# Substitutions in an antibody Fv against the Sesquipedalian-1 PH domain

Target, the PH domain of human Sesquipedalian-1: PVDNAGFLYKKGGRHAAYHRRWFVLRGNMLFYFEDAASREPVGVIILEGCTVELVEAAEEFAFAVRFAGTRARTYVLAAESQDAMEGWVKALSRASF

Starting Fv: VH: QVQLQESGPGLVKPSETLSLTCTVSGFFDDDAIWHWVRQAPGKGLEWLGVIDVDGDADYNTPFTSRLTISVDTSKNQFSLKLSSVTAADTAVYYCARGEDGRIEHWGQGTLVTVSS VL: EIVLTQSPDFQSVTPKEKVTITCRASQSVRKHLHWYQQKPDQSPKLLIKHASELHSGIPSRFSGSGSGTDFTLTINSLEAEDAATYYCQQDFMWPLTFGQGTKLEIK

Folding the sequences together gives this model.
Amino acid sequence: PVDNAGFLYKKGGRHAAYHRRWFVLRGNMLFYFEDAASREPVGVIILEGCTVELVEAAEEFAFAVRFAGTRARTYVLAAESQDAMEGWVKALSRASF
Amino acid sequence: QVQLQESGPGLVKPSETLSLTCTVSGFFDDDAIWHWVRQAPGKGLEWLGVIDVDGDADYNTPFTSRLTISVDTSKNQFSLKLSSVTAADTAVYYCARGEDGRIEHWGQGTLVTVSS
Amino acid sequence: EIVLTQSPDFQSVTPKEKVTITCRASQSVRKHLHWYQQKPDQSPKLLIKHASELHSGIPSRFSGSGSGTDFTLTINSLEAEDAATYYCQQDFMWPLTFGQGTKLEIK
């Protein structure tokens, strides 16, 4: 029941460089791991209520998962290709409902 | 304008802990990340690590077991502790500021000598 | 980690000549590549950001180009004051890394 999986670059803190993580989407839960063989996730993002939008300025294949209101948070992710980015944006947008 | 000043002992004995503080004059802004970089005599620049105002740090791989970077926003300071030093840790140590990982402001540097 | 390899390690040059320094990354850093100048006994100074953007206050004789893995710093008409060591640095992925440096001297 994995809706999508693959490597994405993820920013950790404020305006930081990326870590490469293995992402697995199951329902509205986006898990990320140190690598594809890892058994324990580094973290999880619950997607209910998020918006998915492309990141402005010359970031290749980058997009954001944004939460507003009292949960305000932005996660910046970058894919390894255009096709991968488009697939992730589509899958994550569907999962946000 | 941001100015950075390193302070700490210039001489450290082998096996002890090297401890430095960077004092930031001006605004200690939320968008910045705060770096430590070193340069052994006659050698190139080596990035050690970084910390943000929330205390989230990233370290260069060889230093993950020996290096701690910390921040005290109430004092506009961030600090470096490097344990178990050897002569290979002799270097000029710079504190620095950037918004992304590019580094726009550098301290003047302080030489730390590790000598038995 | 991403290794940056500069070429050449050292170059002795005549004033007013064009100088080219290269930086090759072991994997793509996209445009997350910056150049620094360090004169003897001084702190490094940012020259070029994001591969090709001239930092404020830097003379127009400096320029940068490239993306992905291959990057170039160019000094179009070398001045005596440009004698220094030049470093590339990437901030695409942690840990941040510097190239080994290129030292320019004046003949």

The site combined strand residues Y9, H19 and R20 of the target with its loop from K11 to Y18 and the loops around E59 and A79. In the starting design, VH reached target R14 and H19 through CDR-H2, while VL laid CDR-L3 along Y9 and A17 to H19 and turned CDR-L1 toward E59, E60 and A79.

All structures and outcomes here were computed, and none was measured. Binder residues carry the prefix VH or VL, and unprefixed residues belong to the target. Numbering is sequential along each chain.

## Candidate 1: VH D31N

VH D31, in CDR-H1, had no lasting contact with the target. With VH D31N, the predicted association seemed to hold.

The asparagine also found no steady partner, although elsewhere VH I33 settled against R14, VH D52 formed a salt bridge with it, and VL W94 leaned on Y18. The charge at VH 31 probably mattered little. The starting Fv remained the working design.

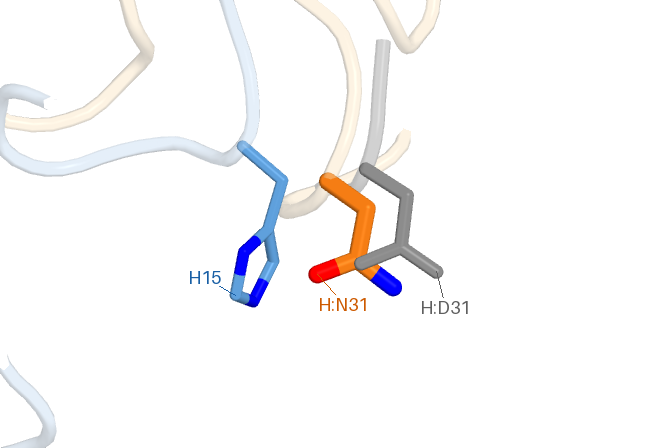
VH D31N near target H15, with the old side chain in gray, the new one in orange and the target residue in blue. In every panel, a dashed line is a polar contact in that particular model; the text follows the consensus of the predictions, so the two can differ.

## Candidate 2: VH D31H and VH D100Q

Neither VH D31 nor VH D100, in CDR-H3, engaged the target consistently. When histidine and glutamine were introduced, the modelled complex was about as tight as before.

VH H31 still lacked a steady contact, while VH Q100 rested against A16. Meeting so small a side chain apparently added little, and neither substitution was kept.

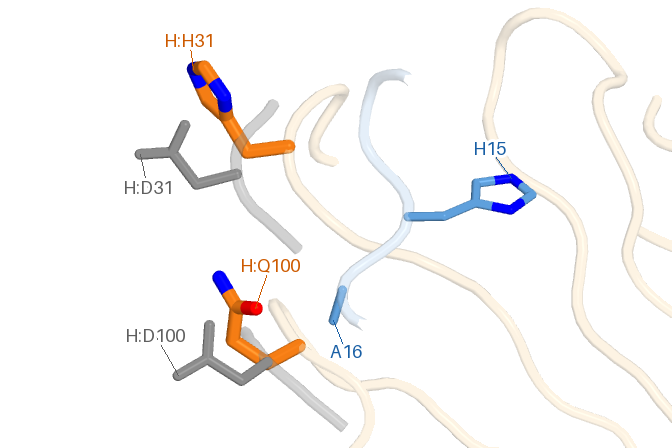
VH D31H and VH D100Q with target H15 and A16.

## Candidate 3: VL H32R

VL H32, in CDR-L1, made a hydrogen bond to E59. The predicted effect of VL H32R on binding was essentially null.

The arginine formed a salt bridge with E59 and a hydrogen bond to the A16 backbone, and VL W94 gained contact with Y18. The new positive charge also lay near K11, where repulsion may have offset the gains. The working design was unchanged.

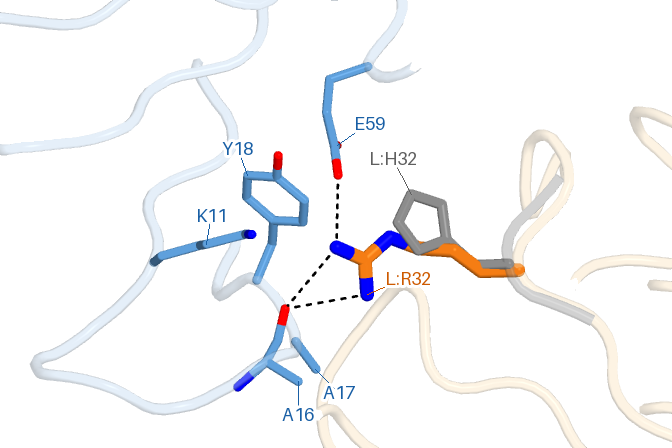
VL H32R among target K11, A16, A17, Y18 and E59.

## Candidate 4: VH D54Y and VL Q27Y

VH D54, in CDR-H2, held a salt bridge with R14, and VL Q27, in CDR-L1, only grazed Y9. When both tyrosines were introduced into the working design, predicted binding was slightly weakened.

VH Y54 lay against R14 but could not pair with its charge. VL Y27 contacted Y9 and hydrogen-bonded to it, VL R30 shifted its packing from E60 to Y9, and VH D58 lost its bond to H19. The missing salt bridge may have outweighed the gains at Y9, though the two effects were not separated. Both substitutions were dropped.

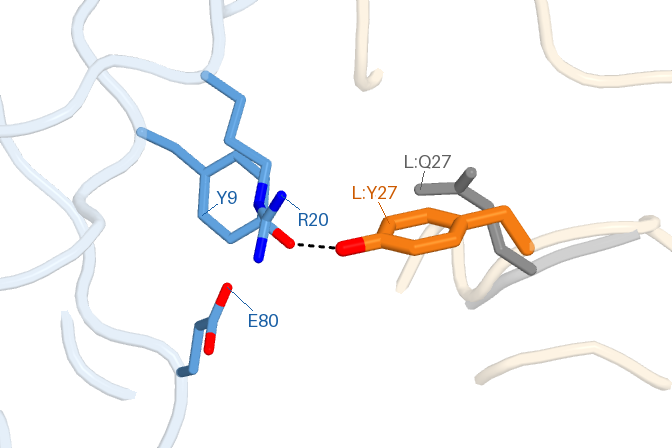
VL Q27Y with target Y9, R20 and E80.

## Candidate 5: VH D31N and VL W94F

VH D31 had no steady partner. VL W94, in CDR-L3, sat against A17 and H19, hydrogen-bonded to the A17 backbone, and shared a main-chain hydrogen bond with Y18. Due to the two substitutions, the computed interaction was slightly reinforced.

VL F94 gave up the bond to A17, preserved the other contacts and added A16, while VH N31 merely brushed H15. Since VH D31N alone had been neutral, the phenylalanine was the likelier cause, perhaps because a smaller ring fitted the loop more easily. This candidate became the working design.

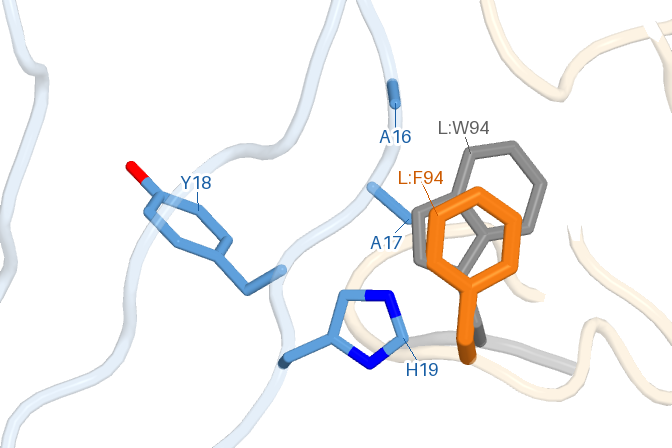
VL W94F beside target A16, A17, Y18 and H19.

## Candidate 6: VH D54W

VH D54 was still paired with the charge of R14. With VH D54W, the predicted association seemed to deteriorate.

The indole lay against R14 without a salt bridge. VH N31 and VH I33 gained contacts with R14 and VH D56 paired with R73, but VL R30 lost its bond to the A79 backbone and VL F92 came away from Y9. Aromatic bulk appeared to be a poor replacement for the carboxylate and may have shifted the whole Fv. The aspartate was retained.

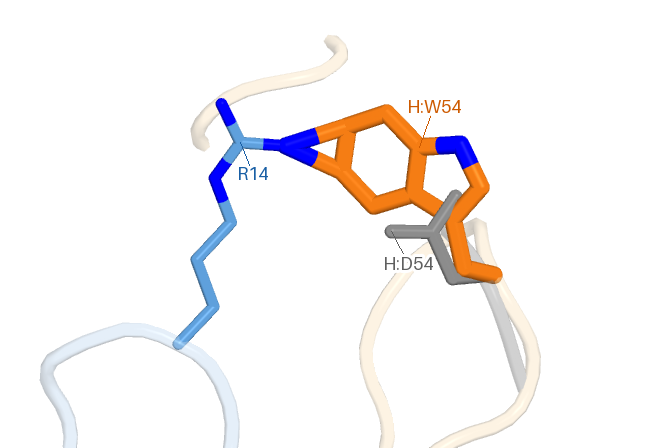
VH D54W at target R14, with the old binder laid onto the new pose.

## Candidate 7: VL F94Y

VL F94 rested on A16, A17 and H19, with its main chain bonded to Y18. When VL F94Y was introduced, the complex was predicted to be essentially no different in strength.

The tyrosine hydrogen-bonded to H15 and contacted it in place of A16, keeping the rest. VH D52 and VH D56 also engaged H15, and VH N31 bonded to R14. The new polar contacts may only have repaid the cost of shedding water. Phenylalanine stayed in the working design.

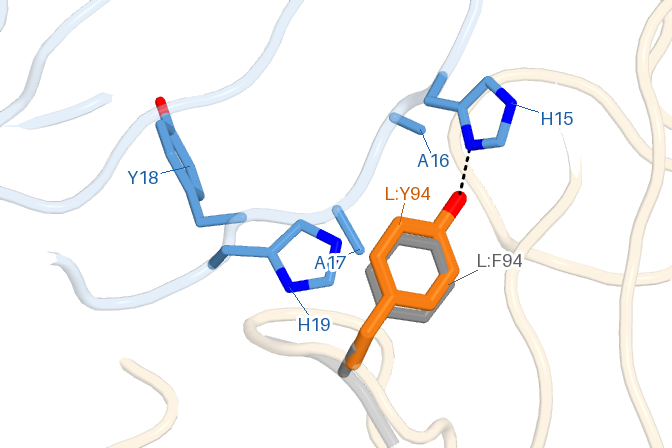
VL F94Y along target H15 to H19.

## Candidate 8: VH I33V and VL F94W

VH I33, in CDR-H1, made only glancing contact with R14, and VL F94 lay along A16 to H19. The predicted effect of VH I33V with VL F94W was unfavorable.

VH V33 skimmed R14 and H15. The tryptophan spread over H15, A17, Y18 and H19 and regained its bond to the A17 backbone, while CDR-H2 added contacts with H15. These gains did not explain the decline. It agreed with a preference for a single ring at VL 94, but the shorter valine could also have contributed. Neither was carried forward.

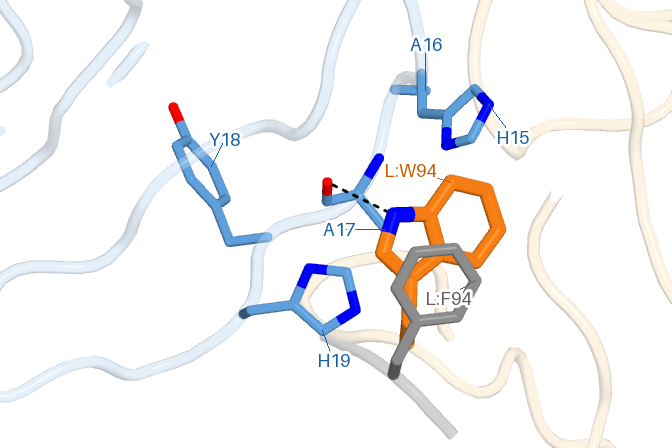
VL F94W along target H15 to H19.

## Candidate 9: VL H32R

In the working design, now carrying VH N31 and VL F94, VL H32 scarcely reached E59. Due to VL H32R, the modelled interaction was slightly reinforced.

As in candidate 3, the arginine paired with E59 and bonded to the A16 backbone while sitting near K11. This time it replaced a histidine with no hydrogen bond to give up, which may explain the small net gain. VL R32 joined the working design.

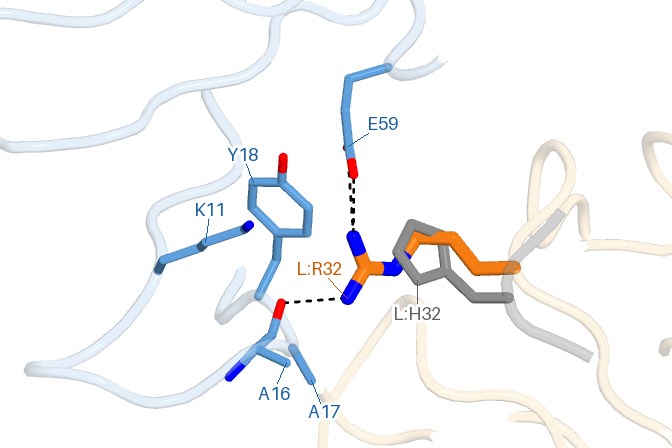
VL H32R with target K11, A16, A17, Y18 and E59.

## Candidate 10: VH D52Y and VH D58Y

In CDR-H2, VH D52 lay against R14 and H15 and bonded to the R14 backbone. VH D58 contacted H15 and hydrogen-bonded to both H15 and H19. With tyrosine at both positions, the predicted association seemed to deteriorate.

VH Y52 met R14 and A16, and VH Y58 met H19, but neither kept the hydrogen bonds. VH D30 and VH V53 also lost their hold on R14, although VH D56 gained a salt bridge to it. Large rings probably disrupted a polar network suited to short side chains. The pair was discarded.

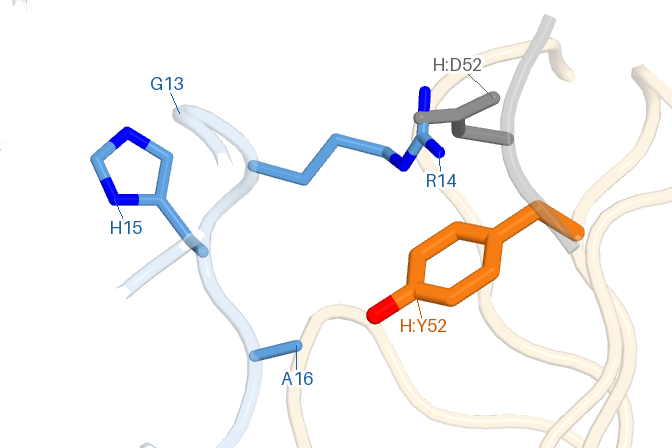
VH D52Y beside target G13, R14, H15 and A16.

## Candidate 11: VH D30W

VH D30, in CDR-H1, hydrogen-bonded to R14 through its own backbone. When VH D30W was introduced into the working design, computed binding was weakened.

The tryptophan leaned on R14 and R71, but the backbone bond disappeared, as did the contact between VH V53 and R14. Its bulk may have unseated R14, and losing a negative charge near these arginines could have added to the cost. The substitution was not kept.

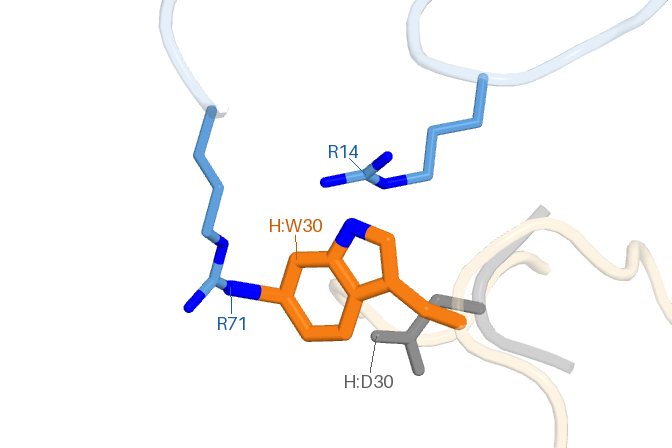
VH D30W with target R14 and R71.

## Candidate 12: VL M93L

VL M93, in CDR-L3, rested against Y9. When VL M93L was introduced, the predicted complex was tighter.

Leucine kept Y9 and also met Y18 and H19. Its branched side chain probably filled the space among these rings better than the flexible methionine, with less freedom to lose on binding. It was adopted into the working design.

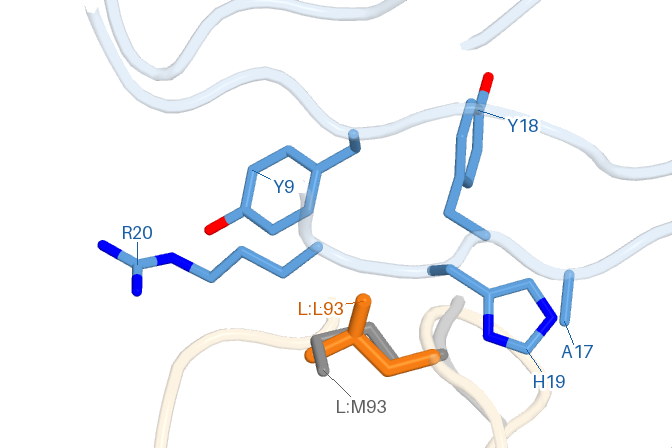
VL M93L among target Y9, A17, Y18, H19 and R20.

## Candidate 13: VH R102V and VL D91N

VH R102, in CDR-H3, had no persistent target contact, and VL D91, in CDR-L3, lightly brushed A16 and A17. The computed effect of the two substitutions on binding was favorable.

VH V102 and VL N91 touched the target no more than their predecessors, so contacts did not account for the gain. Removing charges may have eased burial or altered loop shape, but neither substitution was tested alone. Both entered the working design.

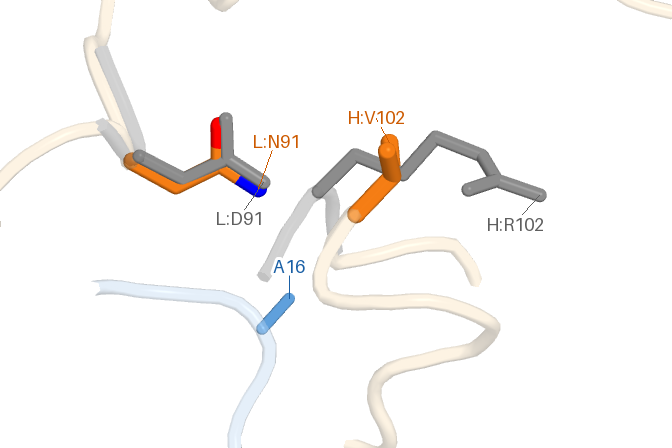
VL D91N and VH R102V with target A16.

## Candidate 14: VH A57Y and VL R32Y

VH A57, in CDR-H2, just reached H15. VL R32, close to K11, held the salt bridge to E59 and the bond to the A16 backbone. Due to the two tyrosines, the predicted interaction was undermined.

VL Y32 only grazed Y18 and E59, and VH Y57 found no steady partner, although VH G101 gained a main-chain bond with H15. Loss of the arginine's polar contacts was a plausible cause, but a cost from VH Y57 could not be excluded. The working design stood.

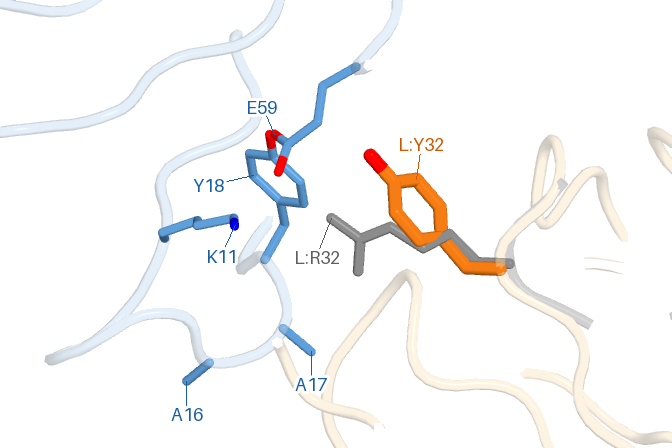
VL R32Y among target K11, A16, A17, Y18 and E59.

## Candidate 15: VH D54E

VH D54 formed its salt bridge with R14, and glutamate offered the same charge on a longer side chain. With VH D54E, the modelled association seemed to deteriorate.

VH E54 kept the salt bridge and lay along R14, but VH D30 lost its backbone bond to that residue and VH D52 no longer pressed against it. Elsewhere, VH D58 engaged H15 and VL R30 paired with E60. The extra methylene probably displaced R14 from its other partners. Together with the aromatic variants, this suggested that both charge and length mattered. The aspartate stayed.

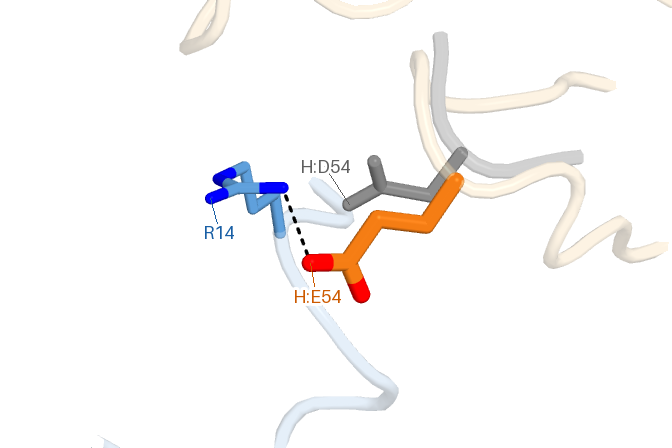
VH D54E at target R14.

## The final design

Candidate 13 was the best of the series, with predicted binding far better than that of the starting Fv. It carried VH D31N, VH R102V, VL H32R, VL D91N, VL M93L and VL W94F, and its interface was modelled with confidence.

Final Fv: VH: QVQLQESGPGLVKPSETLSLTCTVSGFFDDNAIWHWVRQAPGKGLEWLGVIDVDGDADYNTPFTSRLTISVDTSKNQFSLKLSSVTAADTAVYYCARGEDGVIEHWGQGTLVTVSS VL: EIVLTQSPDFQSVTPKEKVTITCRASQSVRKRLHWYQQKPDQSPKLLIKHASELHSGIPSRFSGSGSGTDFTLTINSLEAEDAATYYCQQNFLFPLTFGQGTKLEIK

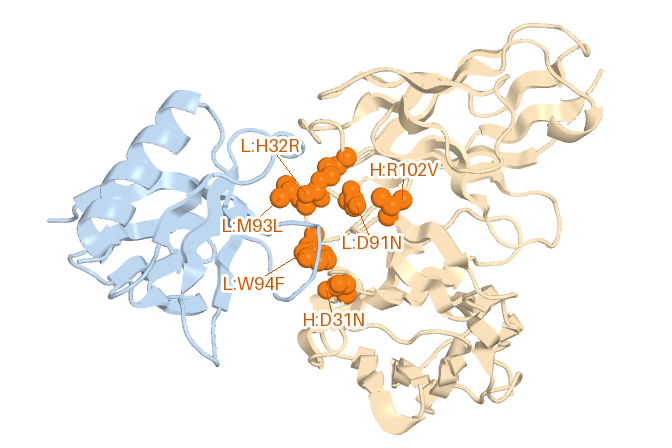
The whole final complex, with the target in pale blue, the binder in pale orange and side chains that differ from the start as orange spheres.

## What the predictions favored for this target

Around target R14, H15 and H19, the predictions favored short acidic side chains. VH D54 supplied the salt bridge, while VH D52, VH D58 and the backbone of VH D30 and VH D56 supplied hydrogen bonds. VH I33, VH V50 and VH V53 added compact nonpolar contacts.

Along Y9 and A17 to H19, they favored a hydrophobic CDR-L3, with VL F92 and VL F94 bonded to the Y18 main chain and leucine at VL 93. Phenylalanine and tyrosine served about equally at VL 94, and tryptophan appeared less suitable. Arginine at VL 32 reached E59, for a slight benefit that depended on the surrounding design. Neutral residues at VH 102 and VL 91 were favored as a pair, while VH 31 seemed tolerant.

The changes to avoid were mainly those that enlarged the aspartates around R14, whether to an aromatic residue or, at VH 54, even to glutamate. Tyrosines placed together at VL 32 and VH 57 were also disfavored. Added contacts alone were a poor guide to predicted binding, especially when they came at the expense of the polar network around R14.